# Fitting an antibody to a bacterial Imm33-like domain

How does an antibody cover a surface where oily and aromatic side chains lie among charged ones? Burying the former is favorable, but stripping water from a charge is costly unless a polar partner takes its place. Our target, a bacterial Imm33-like domain-containing protein, poses this problem across its strands and loops.

Target sequence: MTTDQRLIANRFSVDPVPPCEGAEIGVARNVRDDLWPVNGMRHPVTDGVAGWYIWAGETLSNASDFFVPLHVRHLREWCPVVFPYLALPPGWRFLLAPGYEDVWYDGDLLRPGIE

Starting antibody Fv: VH: EVQLVESGGGLVQPGGSLRLSCAASGFSFYFFTMNWVRQAPGKGLEWVGEIRNKFNGYTTHYAESVKGRFTISRDDSKNSLYLQMNSLKTEDTAVYYCARLMFFGSKALRDSGPQGPWGQGTTVTVSS VL: DIVMTQTPLSLSVTPGQPASISCKSSQSLLFFGRNLALNWVLQKPGQSPQRLIYEASKRASGVPDRFSGSGSGTDFTLKISRVEAEDVGVYYCMQSLFLPTFGQGTKLEIK

The two are predicted to dock like this:
């Protein structure tokens, strides 16, 4: 867990859950396109999966291939701005832009999907 | 506190033009997609169009009923949103609202209370 | 465009009684596996619209807990557990998955 990850967890008064660097996350390719805001939400951690889904921009999608798998270690290259937030526990969300930060808990992320 | 204040409404003849303005304060205007929504007398709400933020190229989208006649613009340095309406028709008669219509949970949705993120509206009357 | 259909279009309720409004979308509003891009908006007489519910079930800041929202991909419900005189107005559902569209509105009146 990095120093910045510890500082963010302390700022939001949470017990950190740092992801394993070899665990997978879901990331949209558009995080590399200089689009804002950058969004993240953390589903429950499972074996080999850190639970994060991260994307950029204002456009939502329900396309099945919108998110691609990425190892946490590679996120430093793809979207470094989110890295300090990755130790936020499951159920937490963030939305980041230049001069703008929103971090909050959403317990709905921990429940089974709605059909 | 979040505020959106529309101005520029009035009476205009069919075929005429009018420019509406919306002054924003109390939030990071430059970050949000901004919308125009209208309500004809005795009718429901109708989305008119949007303008996205600078990071998404200030891209605009319009309802089919106004496409080609209305133009949305913004000036982030003045926290202002604009609607240029040309070739006005009697069916364009409505109260026009400036609105921040968030598609996804955010601080803005949680912090603005029941009265945000809509303005008070400005009335446009298109009549001969 | 995503068509939003509300029922009923008009509702007359005695104070203290519950109220329920239905909204259906022409396509699923589900995104990212579990989130719903459905909002409820209230317009009180002579006022601008105000936000009540976002993501189908989450109350906006300052909205009383007698308001609750629920739903699934295409079928959504707004409930008021005990209607008060201040709840009079027109209720709209609005989808925010793509370019926004509104339902026709449901006028709530007090008997």
């Amino acid at each position: 867990m990095t120093t910045d990850q510890r500082l963010i967890a302390n700022r939001f008064s949470v017990d950190p859950v740092p992801p394993c660097e070899g665990a997978e996350i879901g990331v949209a390719r558009n995080v590399r396109d200089d689009l804002w805001p950058v969004n993240g939400m953390r589903h429950p951690v499972t074996d080999g999966v850190a639970g994060w889904y991260i994307w950029a921009g204002e456009t939502l999608s329900n396309a099945s291939d919108f998110f691609v798998p990425l190892h946490v270690r590679h996120l430093r290259e793809w979207c470094p701005v989110v890295f300090p937030y990755l130790a936020l526990p499951p159920g937490w969300r963030f939305l980041l832009a230049p001069g703008y930060e929103d971090v909050w808990y959403d317990g709905d992320l921990l429940r089974p999907g709605i059909e | 506190e979040v505020q959106l204040v529309e101005s520029g409404g009035g009476l205009v003849q069919p075929g005429g033009s009018l420019r509406l303005s919306c002054a924003a304060s109390g939030f990071s205007f430059y970050f949000f997609t901004m919308n125009w929504v209208r309500q004809a007398p005795g009718k429901g709400l109708e989305w008119v169009g949007e303008i996205r933020n600078k990071f998404n190229g200030y891209t605009t989208h319009y309802a089919e009923s106004v496409k080609g006649r209305f133009t949305i613009s913004r000036d982030d340095s003045k926290n202002s949103l604009y609607l240029q309406m040309n070739s006005l028709k009697t069916e364009d008669t409505a109260v026009y609202y400036c609105a921040r219509l968030m598609f996804f949970g955010s601080k803005a949705l949680r912090d603005s209370g029941p009265q945000g993120p809509w303005g008070q509206g400005t009335t446009v009357t298109v009549s001969s | 465009d995503i068509v939003m259909t509300q029922t009923p279009l008009s509702l007359s309720v005695t104070p203290g009684q519950p109220a329920s409004i239905s909204c259906k979308s022409s396509q699923s509003l589900l995104f990212f596996g579990r989130n719903l891009a459905l909002n409820w908006v209230l317009q009180k007489p002579g006022q601008s619209p105000q936000r009540l519910i976002y993501e189908a079930s989450k109350r906006a800041s300052g909205v009383p807990d007698r308001f609750s929202g629920s739903g699934s991909g295409t079928d959504f419900t707004l409930k008021i557990s005990r209607v008060e005189a201040e709840d009079v107005g027109v209720y709209y559902c609005m989808q925010s998955l793509f370019l926004p569209t509104f339902g026709q509105g449901t006028k709530l009146e007090i008997k």

All structures here are modeled, so read every effect on binding as a prediction, not a measurement. HC and LC mark the antibody's heavy and light chains, and residues without either prefix belong to the target. Numbering runs sequentially along each chain. Each step is compared with the current lead, initially the starting design.

## Step 1: HC F31R + HC R110Y

Problem: HC F31 rests against P37, L95, A97 and Y100, while HC R110 forms a salt bridge with D102 and touches W104. Do these replacements render the antibody less effective at binding?

Solution: Yes, it is predicted to be far less effective, and we keep the start. No reliable pose emerges. Putting a charge in a hydrophobic patch and removing a salt bridge could both be costly.

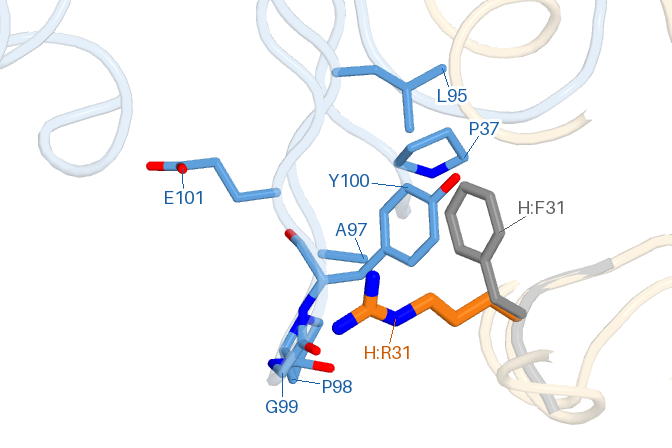
HC F31R laid onto the earlier pose near P37, L95, A97 and Y100, with the old side chain gray, the new one orange and target residues blue. In every panel, a dashed line is a polar contact in that particular model; the text counts only contacts that most of the models share.

## Step 2: LC L97Y

Problem: LC L97 touches L60. How does tyrosine here alter the interaction?

Solution: The predicted interaction is diminished, so leucine stays. The variant cannot be placed with confidence, which leaves no contacts to explain the loss.

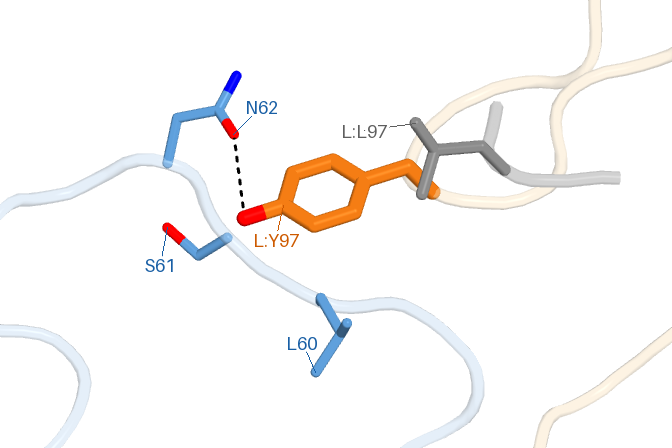
LC L97Y beside target L60, S61 and N62.

## Step 3: LC F32A

Problem: LC F32 lies against M41, W55, L60, F66 and F67. Is alanine a gain-of-affinity replacement?

Solution: Yes, predicted affinity improves greatly, and this becomes the current lead. Alanine touches Y53 and F67. Across the interface, HC F103 reaches W104, HC F104 meets E58 and the HC S106 backbone bonds to D102, while HC R110 loses its contacts. Perhaps the large ring keeps the antibody from settling, however well its chemistry seems to match.

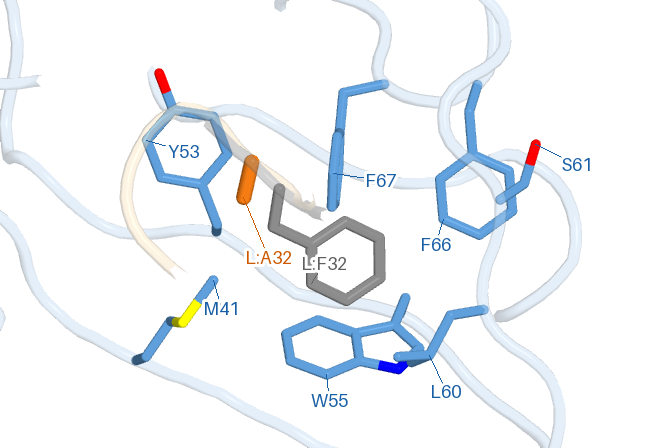
LC F32A among target M41, Y53, W55, L60, F66 and F67.

## Step 4: LC L30I + LC N35W

Problem: LC L30 touches I114, and LC N35 touches M41. Is this variant likely to gain or lose affinity?

Solution: It is predicted to lose affinity and is set aside. Isoleucine now meets E115, tryptophan meets L60, and the backbone hydrogen bond between LC G33 and I114 disappears. Altered branching or added bulk may displace this antibody loop.

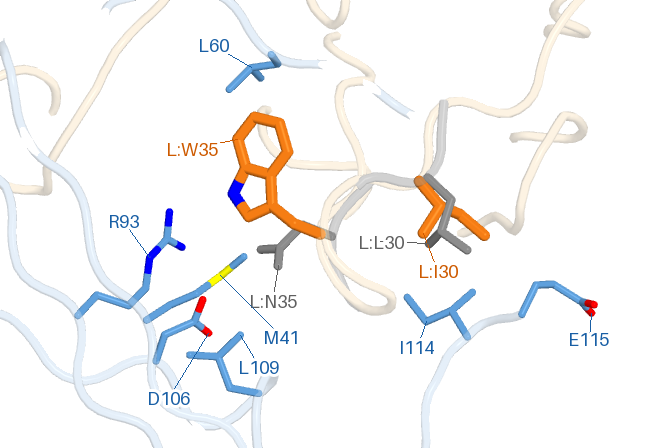
LC L30I + LC N35W with target M41, L60, I114 and E115.

## Step 5: HC R52S + LC E55D

Problem: HC R52 lies along E58, and LC E55 forms a salt bridge with R93 near the like-charged D106. If both are shortened, does binding suffer?

Solution: Yes, predicted binding suffers badly, and neither is kept. Serine only grazes E58, aspartate finds no lasting partner, and HC N53 and HC N56 lose hydrogen bonds to E58. Reach probably matters, since aspartate keeps the charge yet loses the bridge, but we cannot divide the blame.

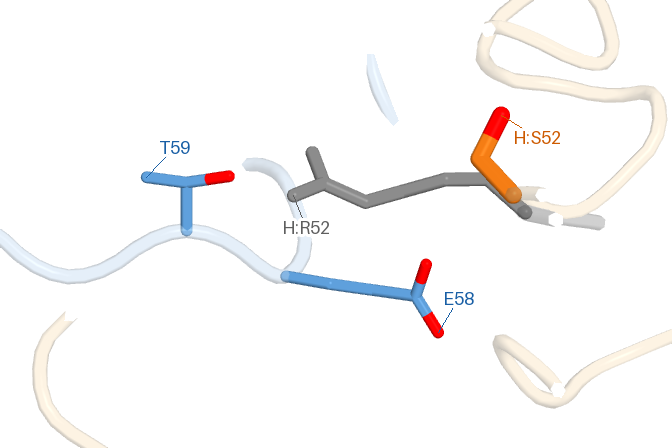
HC R52S beside target E58 and T59.

## Step 6: HC F104K

Problem: HC F104 rests against E58. True or false: the lysine variant binds less tightly than the current lead.

Solution: True, it is predicted to bind far less tightly, so phenylalanine stays. Lysine might seem a natural partner for glutamate, yet no dependable pose results. The neighborhood includes W55, L60 and L95, which probably suit a ring better than a charge.

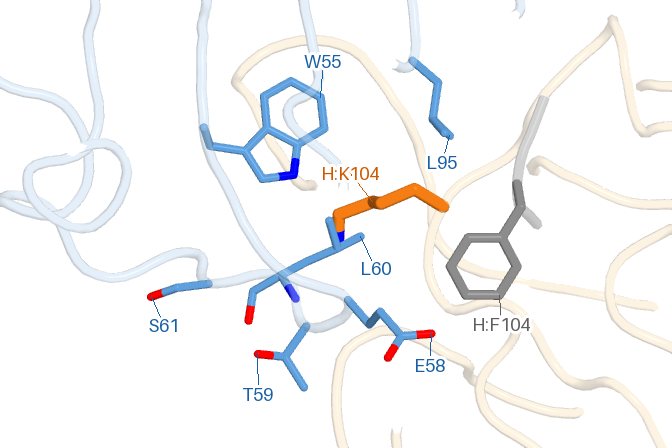
HC F104K laid onto the earlier pose near target W55, E58, L60 and L95.

## Step 7: HC T33S + HC F55Y

Problem: HC T33 hydrogen-bonds to E58 through both backbone and side chain, and HC F55 sits against W36 and P98. Does this pair make the antibody less effective at binding?

Solution: No, it is predicted to be more effective and becomes the current lead. Both positions keep their contacts, while HC Y30 gains a hydrogen bond to the P98 backbone and HC N53 settles against E58. Tyrosine preserves the ring and adds a hydroxyl that may suit a partly exposed spot, though this step isolates neither replacement.

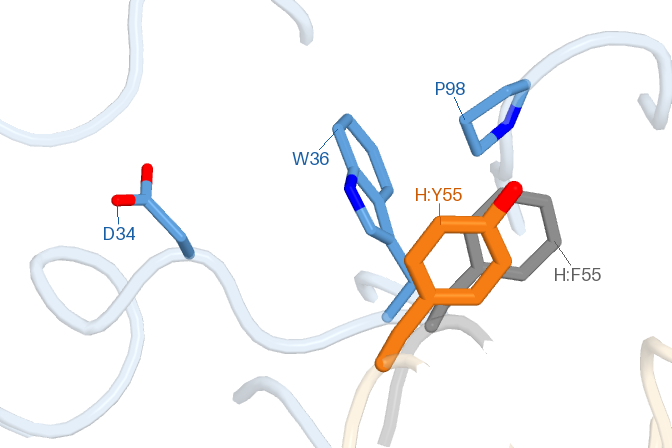
HC F55Y with target D34, W36 and P98.

## Step 8: HC F31V

Problem: HC F31 still covers P37, L95, A97 and Y100. How does valine alter the interaction?

Solution: The predicted interaction is enhanced, and valine joins the current lead. It touches only A97 and Y100, but HC S28 now reaches Y100, HC F104 meets L60, and HC R110 regains its bridge to D102. Some contacts lapse, including the HC S33 side-chain bond to E58. A smaller group that is still hydrophobic may let neighboring loops seat better.

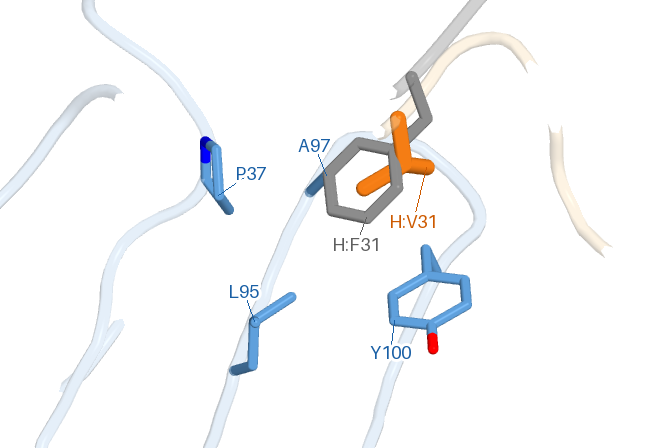
HC F31V with target P37, L95, A97 and Y100.

## Step 9: HC Y55I + HC K107Q

Problem: HC Y55 contacts W36 and P98, while HC K107 lies against D102 and bonds to it through the backbone. Is this a gain-of-affinity pair?

Solution: No, it sharply reduces predicted affinity and is dropped. Isoleucine keeps the same partners, but glutamine retains only the backbone bond, and HC R52 and HC N53 lose contacts with E58. Losing the flat ring, the positive charge near D102, or both could be responsible.

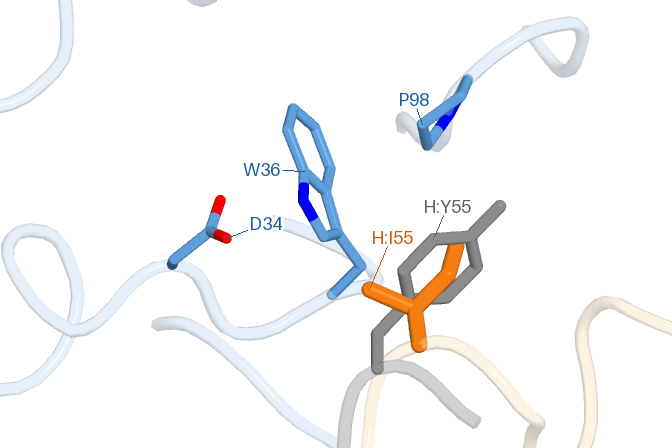
HC Y55I with target D34, W36 and P98.

## Step 10: HC S33G

Problem: HC S33 bonds to E58 through its backbone. Is glycine likely to gain or lose affinity?

Solution: Likely neither; predicted affinity holds, and the current lead stands. HC N56 loses a bond to E58, but glycine keeps the backbone bond, which may be why the side chain is dispensable.

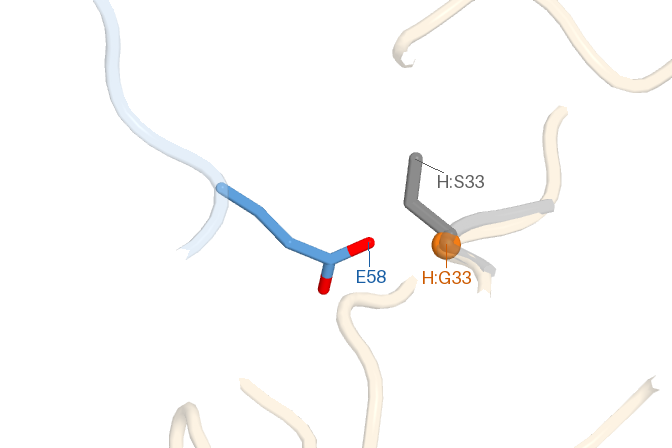
HC S33G beside target E58.

## Step 11: LC R34L + LC N35S

Problem: LC R34 hydrogen-bonds to H43 and the R111 backbone and lies against H43, L109 and G113. LC N35 touches M41. If both are replaced, does binding suffer?

Solution: No, predicted binding holds about steady, leaving the current lead in place. Leucine contacts H43, L109 and P112, while serine just brushes M41. Nonpolar packing may offset the lost hydrogen bonds.

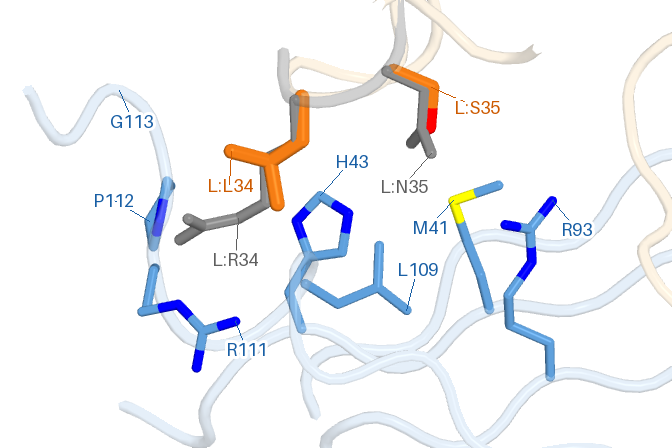
LC R34L + LC N35S with target M41, H43, L109, R111 and P112.

## Step 12: LC L97F

Problem: LC L97 now touches L60 and N62. True or false: phenylalanine here loosens binding.

Solution: False; predicted binding is roughly equal, and leucine stays. The ring adds contact with S61, while LC S28 loses its backbone bond to N62. Tyrosine's earlier loss may therefore reflect its hydroxyl more than its size, although the surrounding design differs.

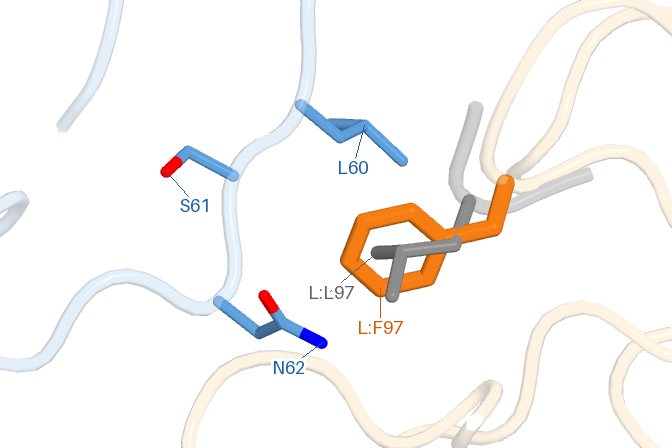
LC L97F beside target L60, S61 and N62.

## Step 13: HC S33T

Problem: HC S33 holds E58 by its backbone alone. Does returning to threonine render the antibody less effective?

Solution: No, it is predicted to be about equally effective, and serine stays. Threonine adds a side-chain bond to E58 as HC R52 and HC N56 give up contacts there. This indifference suggests, without proving, that HC F55Y drives the gain in step 7.

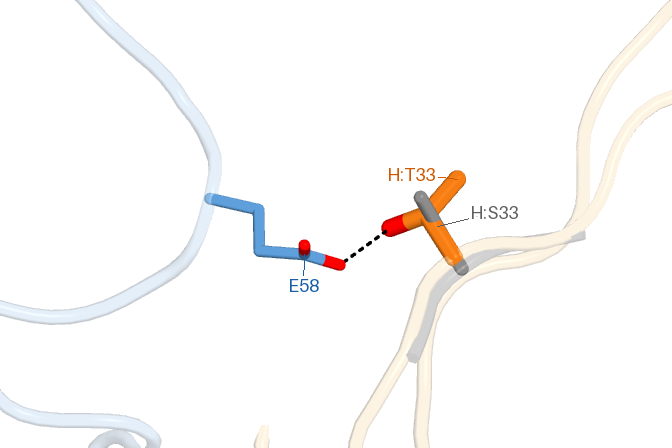
HC S33T beside target E58.

## Step 14: HC F32L + LC F31N

Problem: HC F32 touches Y100, and LC F31 spreads across M41, W55, L60, S61, F66 and F67. How does replacing both rings alter the interaction?

Solution: The predicted interaction is greatly diminished, so both rings stay. Leucine merely skims E58, and asparagine retains only L60. In the current lead, LC F31 covers the patch that LC F32 occupies at the start. Uncovering it is a plausible cost, though the HC replacement may contribute too.

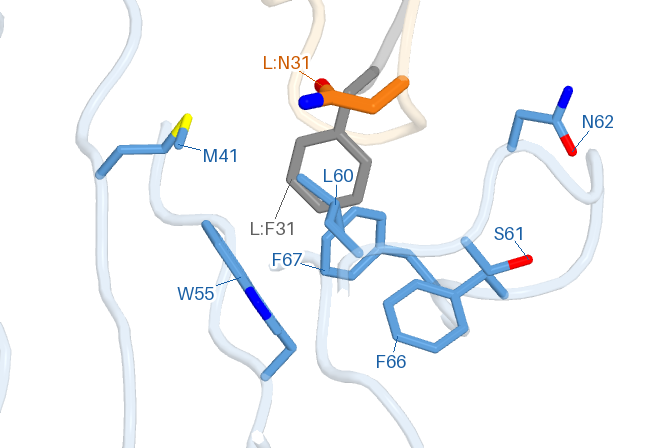
LC F31N among target M41, W55, L60, F66 and F67.

## Step 15: HC N56Q

Problem: HC N56 touches G57 and E58, and hydrogen-bonds to the E58 side chain and the W36 and E58 backbones. Is glutamine a gain-of-affinity replacement?

Solution: No, predicted affinity is essentially unchanged, and asparagine stays. Glutamine loses the W36 bond but keeps its G57 and E58 contacts, so the longer amide seems to do similar work.

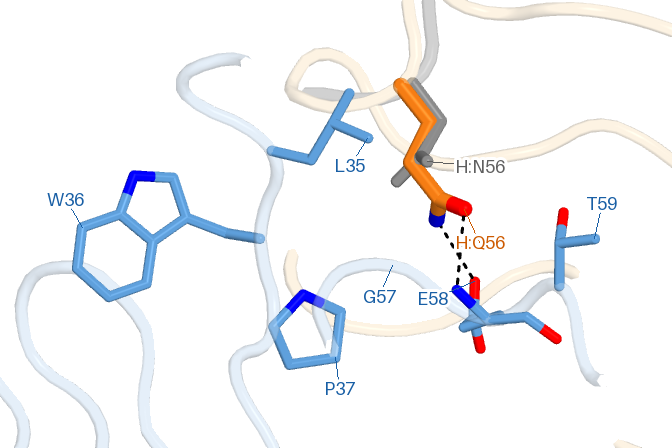
HC N56Q with target W36, G57 and E58.

## Step 16: LC R34I

Problem: LC R34 bonds to H43 and the R111 backbone and also touches L109 and G113. Is isoleucine likely to gain or lose affinity?

Solution: Likely neither; computed affinity holds, and arginine stays. Isoleucine rests on M41 and L109, while the LC A32 backbone picks up a bond to H43. As with leucine, hydrophobic contact appears able to stand in for arginine's polar bonds.

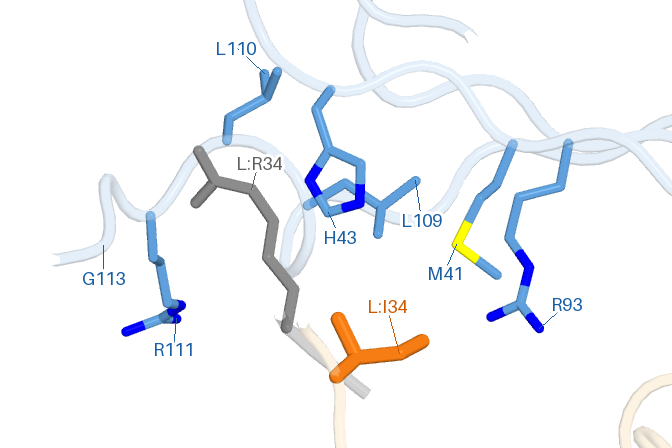
LC R34I with target M41, H43, L109 and R111.

## What this target wants

The best design of the series comes from step 8. It carries HC F31V + HC T33S + HC F55Y + LC F32A and is predicted to bind far better than the start.

Final sequence: VH: EVQLVESGGGLVQPGGSLRLSCAASGFSFYVFSMNWVRQAPGKGLEWVGEIRNKYNGYTTHYAESVKGRFTISRDDSKNSLYLQMNSLKTEDTAVYYCARLMFFGSKALRDSGPQGPWGQGTTVTVSS VL: DIVMTQTPLSLSVTPGQPASISCKSSQSLLFAGRNLALNWVLQKPGQSPQRLIYEASKRASGVPDRFSGSGSGTDFTLKISRVEAEDVGVYYCMQSLFLPTFGQGTKLEIK

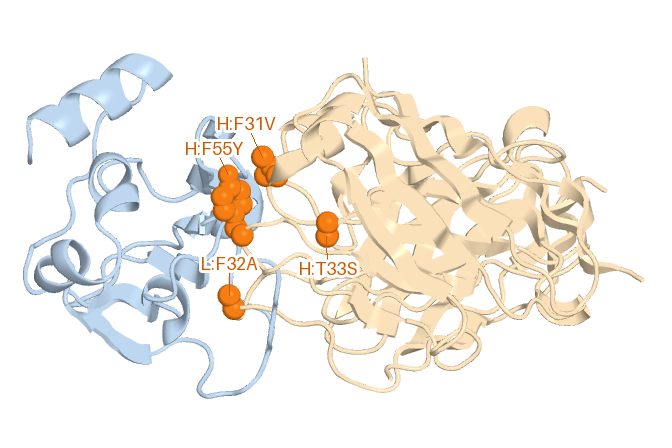
The final complex, with the target pale blue, the antibody pale orange and side chains that differ from the start as orange spheres.

The predictions favor selective use of rings: LC F31 over the W55 and F67 patch, HC F104 on L60, HC F32 on Y100, and HC Y55 against W36 and P98. Beside them, the smaller nonpolar LC A32 and HC V31 do better than phenylalanine. They also favor a polar network around E58, including HC R52, and opposite charges within reach, with LC E55 at R93 and HC K107 and HC R110 at D102. Among these rings and charges, only HC F104 is tested alone, so the others are less certain.

There is latitude for glycine, serine or threonine at HC 33, either amide at HC 56, arginine or a branched hydrophobe at LC 34, and leucine or phenylalanine at LC 97. The predictions argue against charged or polar groups on the hydrophobic patches, shortened partners for E58 and R93, tyrosine at LC 97, and crowding in the first LC binding loop.